# Fitting a minibinder to a putative nickel-responsive regulator

How does a small protein grip a β-sheet? The site on this target, a putative nickel-responsive regulator from Pseudomonadota, presents backbone groups that can accept and donate hydrogen bonds, beside a face of hydrophobic side chains mixed with histidines and glutamine. A binder has to accommodate both kinds of chemistry.

Target sequence: MQRITITMDDDLVETLDQLSARRGYHNRSEALRDIVRTALAQEATGDNQQQGFAVLSYVYEHEKRDLASRIVSAQHHHHDLSVATLHVHINHDDCLEIAVLKGQMGEIQHFADDVTSQRGVRHGHLQCLPIDEHTELHHPHHGEHSH

Starting binder, 67 residues: GRYRDRRRVPAELRVRGREEEVEVDIERDGDTLKVTFRWRGRTQEVEYPADDPASAALAFAAFILRQ

A model of the two together, with the target as the first chain:
């Protein structure tokens, strides 16, 4: 076991303490180990080839031509992930975009990173859909209609 | 009147690569936004904190994927 000393900004420490209280950790070391273990497990096992659904939402200024162009390029690069895209002009300057995605989880994460890392993109969030798998396949194409 | 303060915002919807007709109305009630989606004769209404669009995004996704 190795001892590591870390310096953090006060705001980040406060955020970590709030998270720890919500999840029932007993101390900062326990919280930090679990966060790191979870992140590494996602990286190592990241069932990146596993198919799944996700929702990506973000806000951006639509009049920034370089930003809009980069978002379109990211969408084209990952065009087969998109099930649906809703684009809403929420005010004169800002657009909300909601993308419903299906595909390999690694590609979905990469697309989300491509978009949300752009300067000018705000409130970026990627989330799994709480969808019951059985709802999609109650009547496959050639069930009792095999003729 | 209970219909004041509702406004229709410009919106574009694509489903599986095809452009679709959609109506999106937004009504602000304090720190809460009520968003109404209308698509193919169906309506979904969701309320969320004005600074947290992720809840609206989840409701919209469920709406699209059901039909």
């Amino acid at each position: 076991m190795q001892r590591i000393t870390i310096t953090m900004d006060d705001d980040l420490v406060e955020t970590l303490d709030q998270l720890s209280a919500r999840r029932g950790y007993h101390n900062r070391s326990e919280a930090l180990r679990d966060i790191v273990r979870t992140a590494l497990a996602q990286e190592a096992t990241g069932d990146n080839q596993q198919q799944g659904f996700a929702v990506l939402s973000y806000v951006y200024e639509h009049e920034k031509r370089d930003l809009a162009s980069r978002i379109v390029s990211a969408q084209h690069h990952h065009h087969d992930l998109s099930v649906a895209t809703l684009h809403v002009h929420i005010n004169h300057d800002d657009c909300l975009e909601i993308a419903v995605l299906k595909g390999q989880m690694g590609e979905i994460q990469h697309f989300a990173d491509d978009v949300t890392s752009q300067r000018g993109v705000r409130h970026g969030h990627l989330q799994c859909l709480p969808i019951d798998e059985h709802t999609e396949l109650h009547h496959p194409h050639h069930g009792e209609h095999s003729h | 009147g209970r219909y004041r303060d509702r406004r229709r915002v410009p919106a574009e919807l694509r489903v599986r690569g095809r452009e679709e007709e959609v109506e999106v109305d937004i009504e602000r009630d304090g720190d809460t936004l009520k968003v109404t989606f209308r698509w193919r004769g169906r309506t979904q209404e969701v309320e969320y904190p004005a600074d947290d669009p992720a809840s609206a995004a989840l409701a919209f996704a469920a709406f699209i994927l059901r039909q």

The binder lays its first strand alongside a target strand and its helix across the sheet. Each round edits the working design, the best so far, and is compared with it. All structures and outcomes here are model predictions, untested by experiment.

## Round 1

Problem: What does F60L do in the binder's helix?

Solution: The modelled interface is about as good as before. Phe60 rests against target Leu86, Ile98 and Val100, whereas leucine only grazes Leu86 and Ile98. A smaller hydrophobic group seems tolerable despite the looser contact. Phe60 stays.

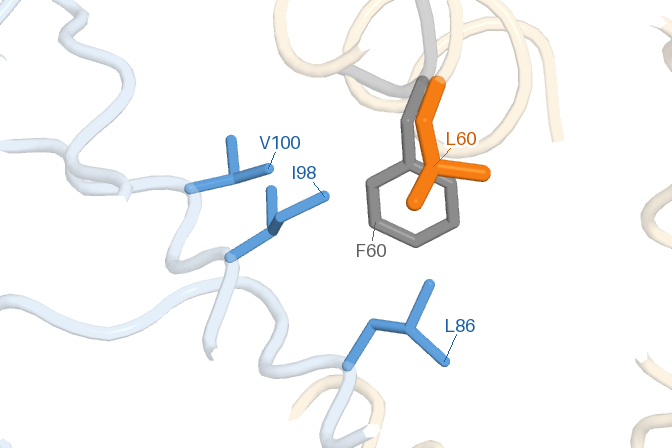
F60L beside target Leu86, Ile98 and Val100, with the old side chain gray, the new one orange and target residues blue. Dashes in these pictures mark polar contacts in a single prediction; the text counts only contacts that most of the models share.

## Round 2

Problem: How does R14K affect the binder's first strand?

Solution: By the model, binding is about equally likely. Arginine and lysine both hydrogen-bond to target Thr85 backbone to backbone, a link that needs no particular side chain. Arg14 is retained.

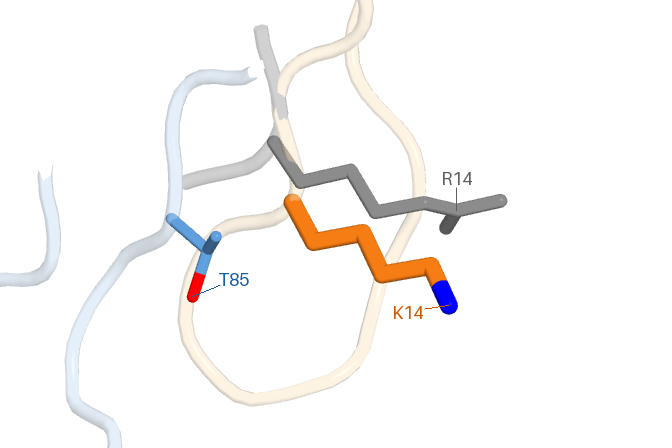
R14K next to target Thr85.

## Round 3

Problem: What follows from R16M, in the loop after that strand?

Solution: The modelled interface holds level. Methionine preserves the backbone hydrogen bond to target Val83 and adds packing against Val83 and Leu137. The added contact brings no evident benefit, and Arg16 stays.

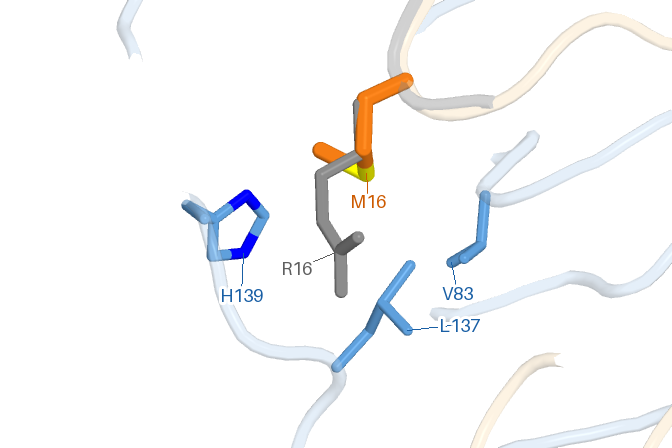
R16M with target Val83, Leu137 and His139, the old binder overlaid on the new pose.

## Round 4

Problem: What happens with R14F, V22W and I26W together?

Solution: The binder is far less likely to bind, by the model, which cannot place it reliably. In the working design, Arg14 pairs with target Thr85, loop residue Val22 brushes Leu86, and Ile26 in the third strand meets Ile90. The bulky rings may crowd the interface or disturb the binder's fold, but none can be blamed individually. All are discarded.

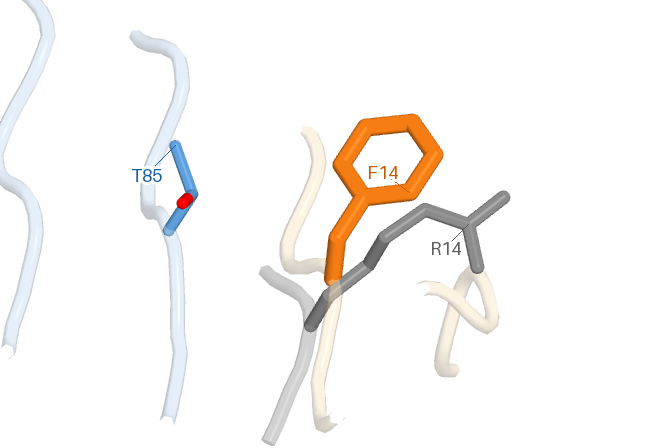
R14F near target Thr85.

## Round 5

Problem: How do L13Y, R16L and A54L fare?

Solution: The modelled interface deteriorates sharply, leaving no trustworthy pose. Beforehand, binder Leu13 lies against target Leu86, Arg16 bonds to the Val83 backbone, and Ala54 in the helix touches His125. Leucine may be too large for the alanine's space, or tyrosine's hydroxyl may suit its hydrophobic neighbour poorly. The edits are dropped.

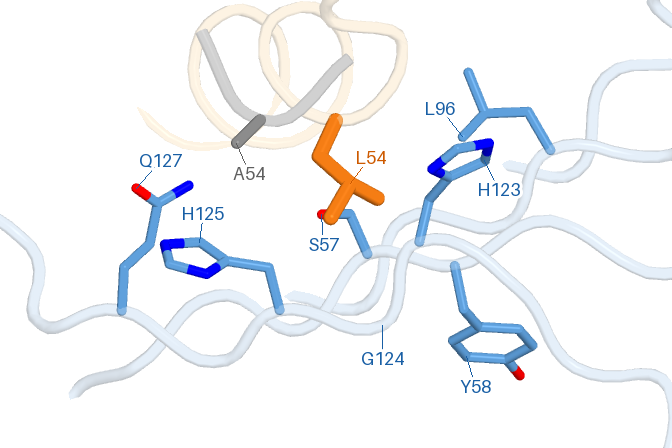
A54L overlaid on the earlier pose, among target residues including Ser57, His125 and Gln127.

## Round 6

Problem: What comes of E12A, A54G and F60Y?

Solution: Predicted binding becomes much less likely, and no dependable complex emerges. Binder Glu12 ordinarily pairs with the backbone of target His87, which alanine could also do. Glycine, however, removes the methyl group facing His125 and can loosen a helix, while Tyr60 would bring a hydroxyl toward Leu86, Ile98 and Val100. Either could contribute, and nothing is kept.

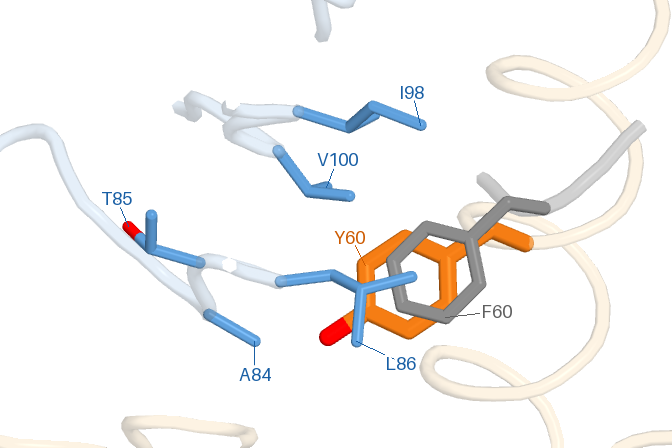
F60Y with target Ala84, Thr85, Leu86, Ile98 and Val100.

## Round 7

Problem: What about R16A, V24I and F60Y?

Solution: The modelled interface deteriorates greatly, with no credible placement. The edits alter binder Arg16, backbone-bonded to target Val83; Val24, which skims Leu86 and Val88; and Phe60. Tyr60 is shared with the previous round, suggesting a cost for burying its hydroxyl, though it is never tried alone. The working design stands.

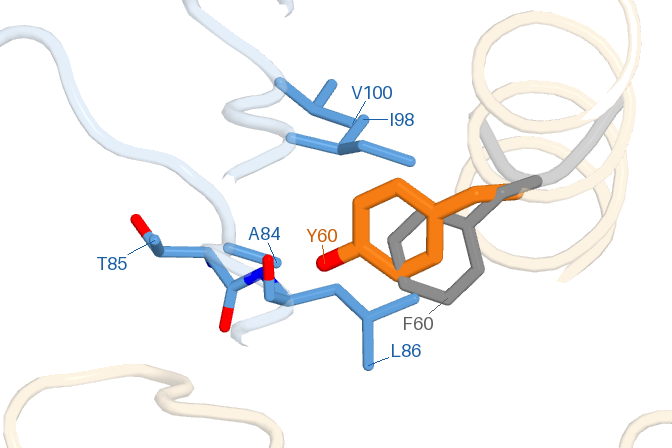
F60Y facing target Leu86, Ile98 and Val100, with Ala84 and Thr85 alongside.

## Round 8

Problem: What does L65F do near the end of the helix?

Solution: The model finds binding about as likely as before. Leu65 contacts target Phe53 and Val100; phenylalanine keeps Val100 but exchanges Phe53 for Val83. Binder Ala61 also loses touch with target Val55. The ring appears merely to redistribute hydrophobic packing, and Leu65 remains.

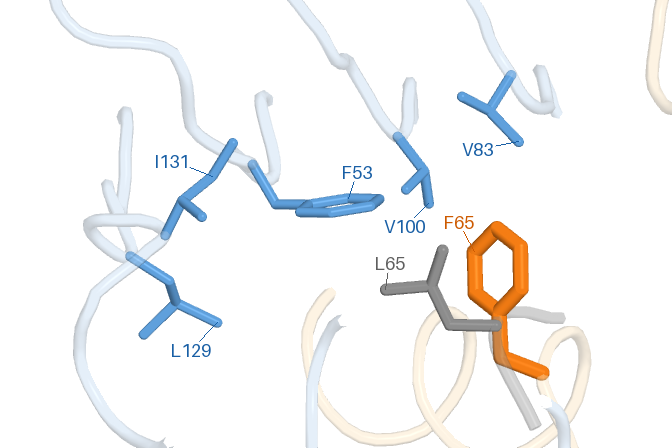
L65F among target Phe53, Val83, Val100, Leu129 and Ile131.

## Round 9

Problem: What is the effect of R14E, F37K and A54D?

Solution: The modelled interface deteriorates severely, and the pose becomes uncertain. Position 14, paired with target Thr85, reverses its charge. Charges also replace binder Phe37, which reaches from the fourth strand to Leu86, and Ala54, against His125. Shielding charged groups from water is costly, a plausible cause that this combination cannot pin on one position. The edits are set aside.

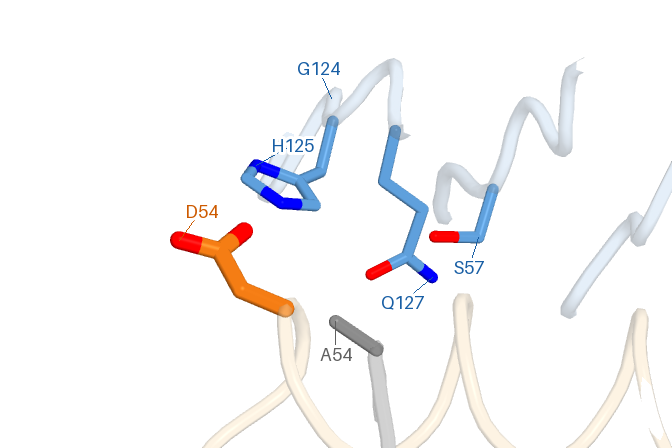
A54D overlaid on the earlier pose, beside target Ser57, Gly124, His125 and Gln127.

## Round 10

Problem: How does the binder respond to V15I, V24I and F60W?

Solution: It is less likely to bind, by the model. Ile15 only grazes target Val83 and Ala84, as valine does, while Ile24 makes firmer contact with Leu86. Trp60 adds Ala84 to the phenylalanine's partners, and binder Leu58 gains Val55. These added contacts do not explain the decline, although crowding is possible. None of the edits is adopted.

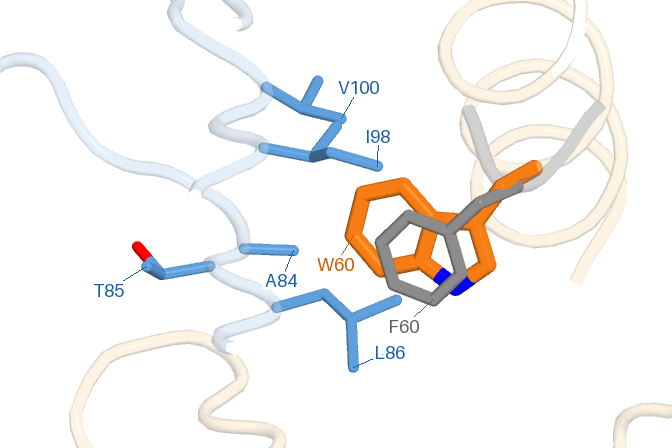
F60W with target Ala84, Thr85, Leu86, Ile98 and Val100.

## Round 11

Problem: What does R14I change in the first strand?

Solution: The modelled interface is essentially unaffected. Isoleucine keeps the backbone hydrogen bond to target Thr85. Together with R14K, this suggests that the positive charge is dispensable. The working design still carries Arg14.

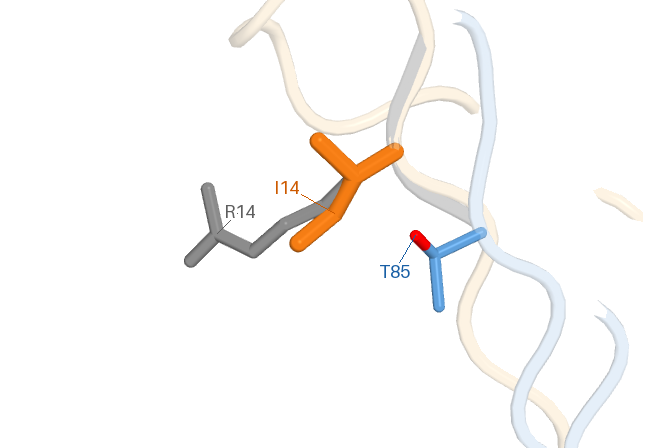
R14I next to target Thr85.

## Round 12

Problem: How does L58F play out in the helix?

Solution: The predicted likelihood of binding hardly moves. Leu58 leans on target Gln127, and phenylalanine extends that contact to Leu129. There seems to be room for a ring but little reward, so Leu58 stays.

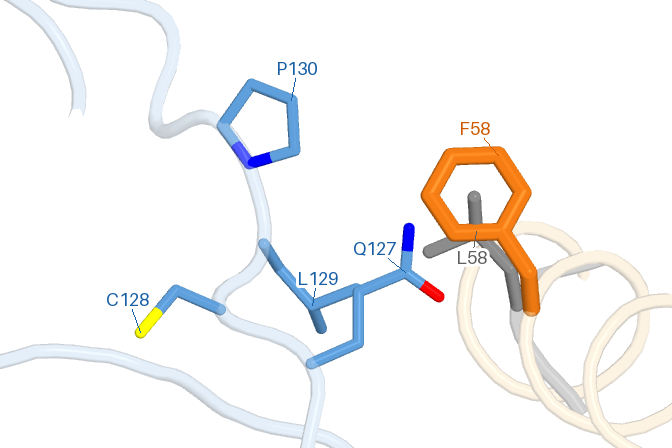
L58F beside target Gln127, Cys128, Leu129 and Pro130.

## Round 13

Problem: What results from L13F in the first strand?

Solution: The modelled interface neither improves nor deteriorates appreciably. Phenylalanine retains leucine's contact with target Leu86 and spreads onto Ala84 and Thr85, while binder Ile64 now meets Val100. Either hydrophobic side chain apparently serves, and Leu13 is kept.

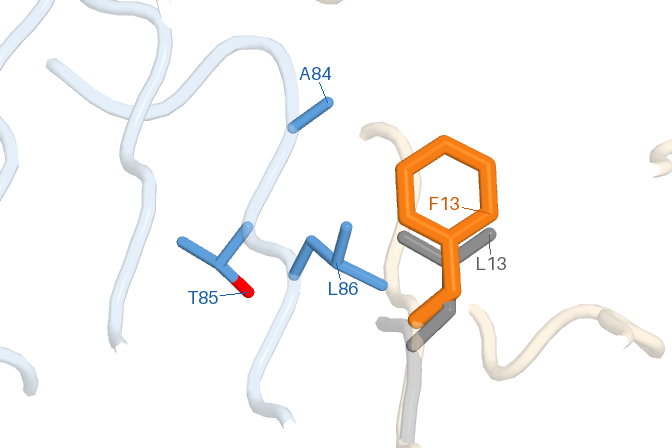
L13F along target Ala84, Thr85 and Leu86.

## Round 14

Problem: What do A11L, L58Y and L65I do in combination?

Solution: Binding is far less likely, by the model, and no reliable pose is found. In the working design, Ala11 touches target Val88, Leu58 meets Gln127, and Leu65 covers Phe53 and Val100. Since phenylalanine is tolerated at both 58 and 65, bulk alone is an unlikely explanation there. Crowding at 11, the hydroxyl at 58 or β-branching at 65 could each matter. All are rejected.

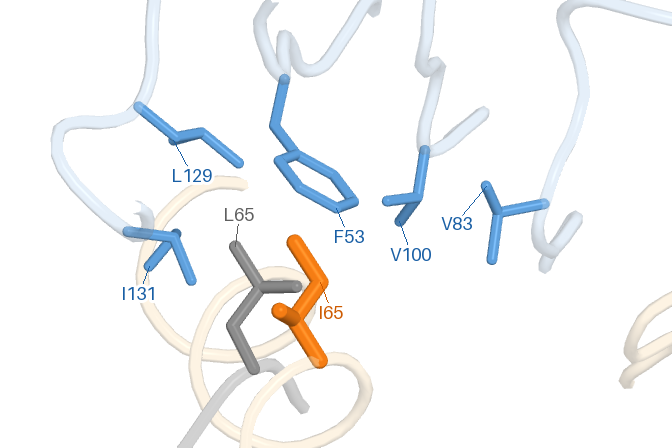
L65I among target Phe53, Val83, Val100, Leu129 and Ile131.

## Round 15

Problem: What does P53Y do at the start of the helix?

Solution: The modelled interface improves. Proline contacts only target Leu96, whereas tyrosine also reaches Val59, Ile90 and His123. Its ring probably covers hydrophobic surface that proline leaves open, outweighing the loss of contact between binder Leu58 and target Gln127. Tyr53 enters the working design.

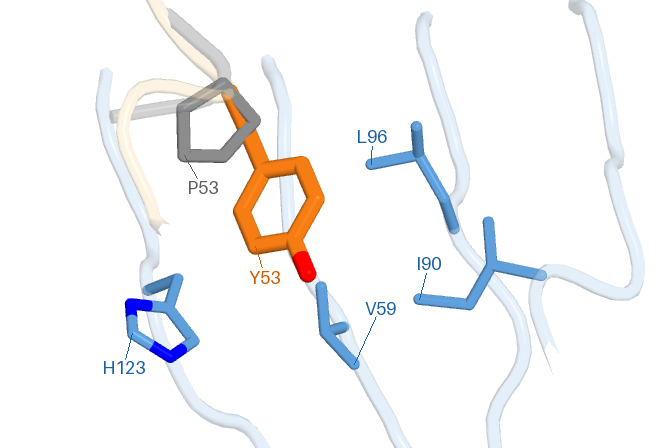
P53Y with target Val59, Ile90, Leu96 and His123.

## Round 16

Problem: With Tyr53 in place, what follows from V15Y, E19R and A56M?

Solution: The binder is more likely to bind, by the model. Tyr15, like valine, merely brushes target Val83 and Ala84, and position 19 in the second strand has no persistent target contact either way. In the helix, Met56 reaches Leu96, where alanine has no lasting partner. That hydrophobic contact is a plausible source of the gain, but no variant isolates it. All three edits are carried forward.

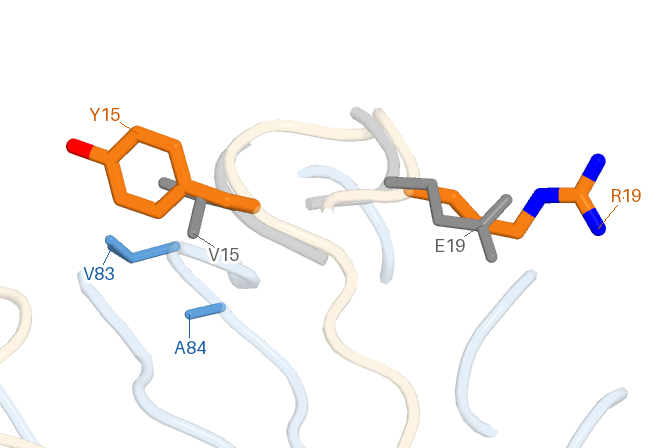
V15Y and E19R, with target Val83 and Ala84.

## Round 17

Problem: What happens when the helix takes F60R, I64W and L65M?

Solution: The modelled interface deteriorates drastically, and the binder has no convincing pose. Arginine would put a charge where Phe60 meets target Leu86, Ile98 and Val100. Tryptophan greatly enlarges Ile64, which skims Ala84, and methionine replaces Leu65 against Phe53 and Val100. Buried charge is a reasonable suspect, though the effects cannot be separated. The working design is unchanged.

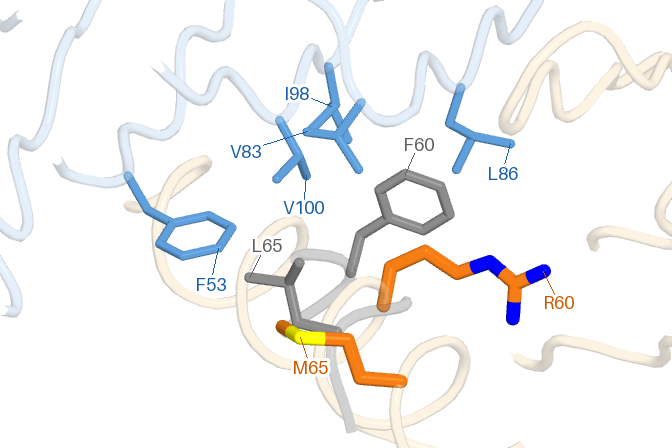
F60R and L65M with target Phe53, Val83, Leu86, Ile98 and Val100.

## What does this target want from a binder?

The best design comes from round 16 and carries V15Y, E19R, P53Y and A56M. Its interface is confidently predicted and much improved over the start.

Final sequence: GRYRDRRRVPAELRYRGRREEVEVDIERDGDTLKVTFRWRGRTQEVEYPADDYASMALAFAAFILRQ

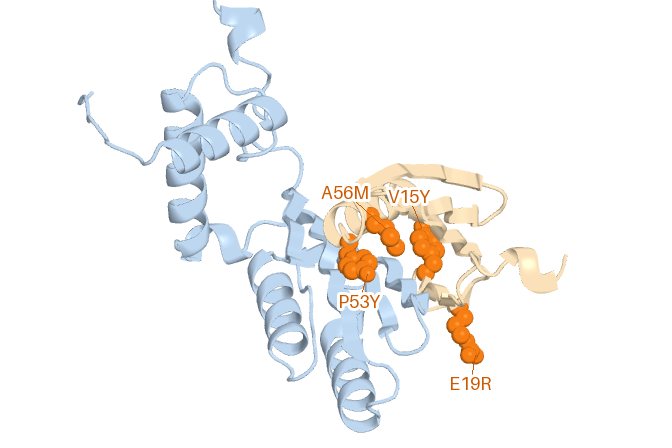
The final complex, with the target pale blue, the binder pale orange and side chains that differ from the start as orange spheres.

The predictions favor backbone pairing, with binder Pro10, Glu12, Arg14 and Arg16 bonded to target His89, His87, Thr85 and Val83. Side-chain identity looks flexible at 14, which accepts lysine or isoleucine, and at 16, which accepts methionine.

They also favor hydrophobic cover for the sheet. Binder Leu13, Val22, Phe37 and Phe60 gather around target Leu86, and Val9 meets Val88. Phe60 also reaches Ile98 and Val100, while Leu65 covers Phe53 and Val100. Small alanines at binder positions 54, 57 and 61 sit against His125, Ile98 and Val55 respectively, and in the final model the Ala54 backbone hydrogen-bonds to Gln127, which Leu58 touches once more.

The clearest single gain is tyrosine at binder position 53, spanning target Val59, Ile90, Leu96 and His123. Met56 beside Leu96 may help further. Enlarging leucine to phenylalanine at 13, 58 or 65 offers no predicted advantage.

The predictions argue against charge at binder positions 37, 54 and 60, tyrosine or tryptophan at 60, replacing Ala54, and adding several bulky groups at once. These cautions all rest on combined edits, so each individual substitution remains only a suspect.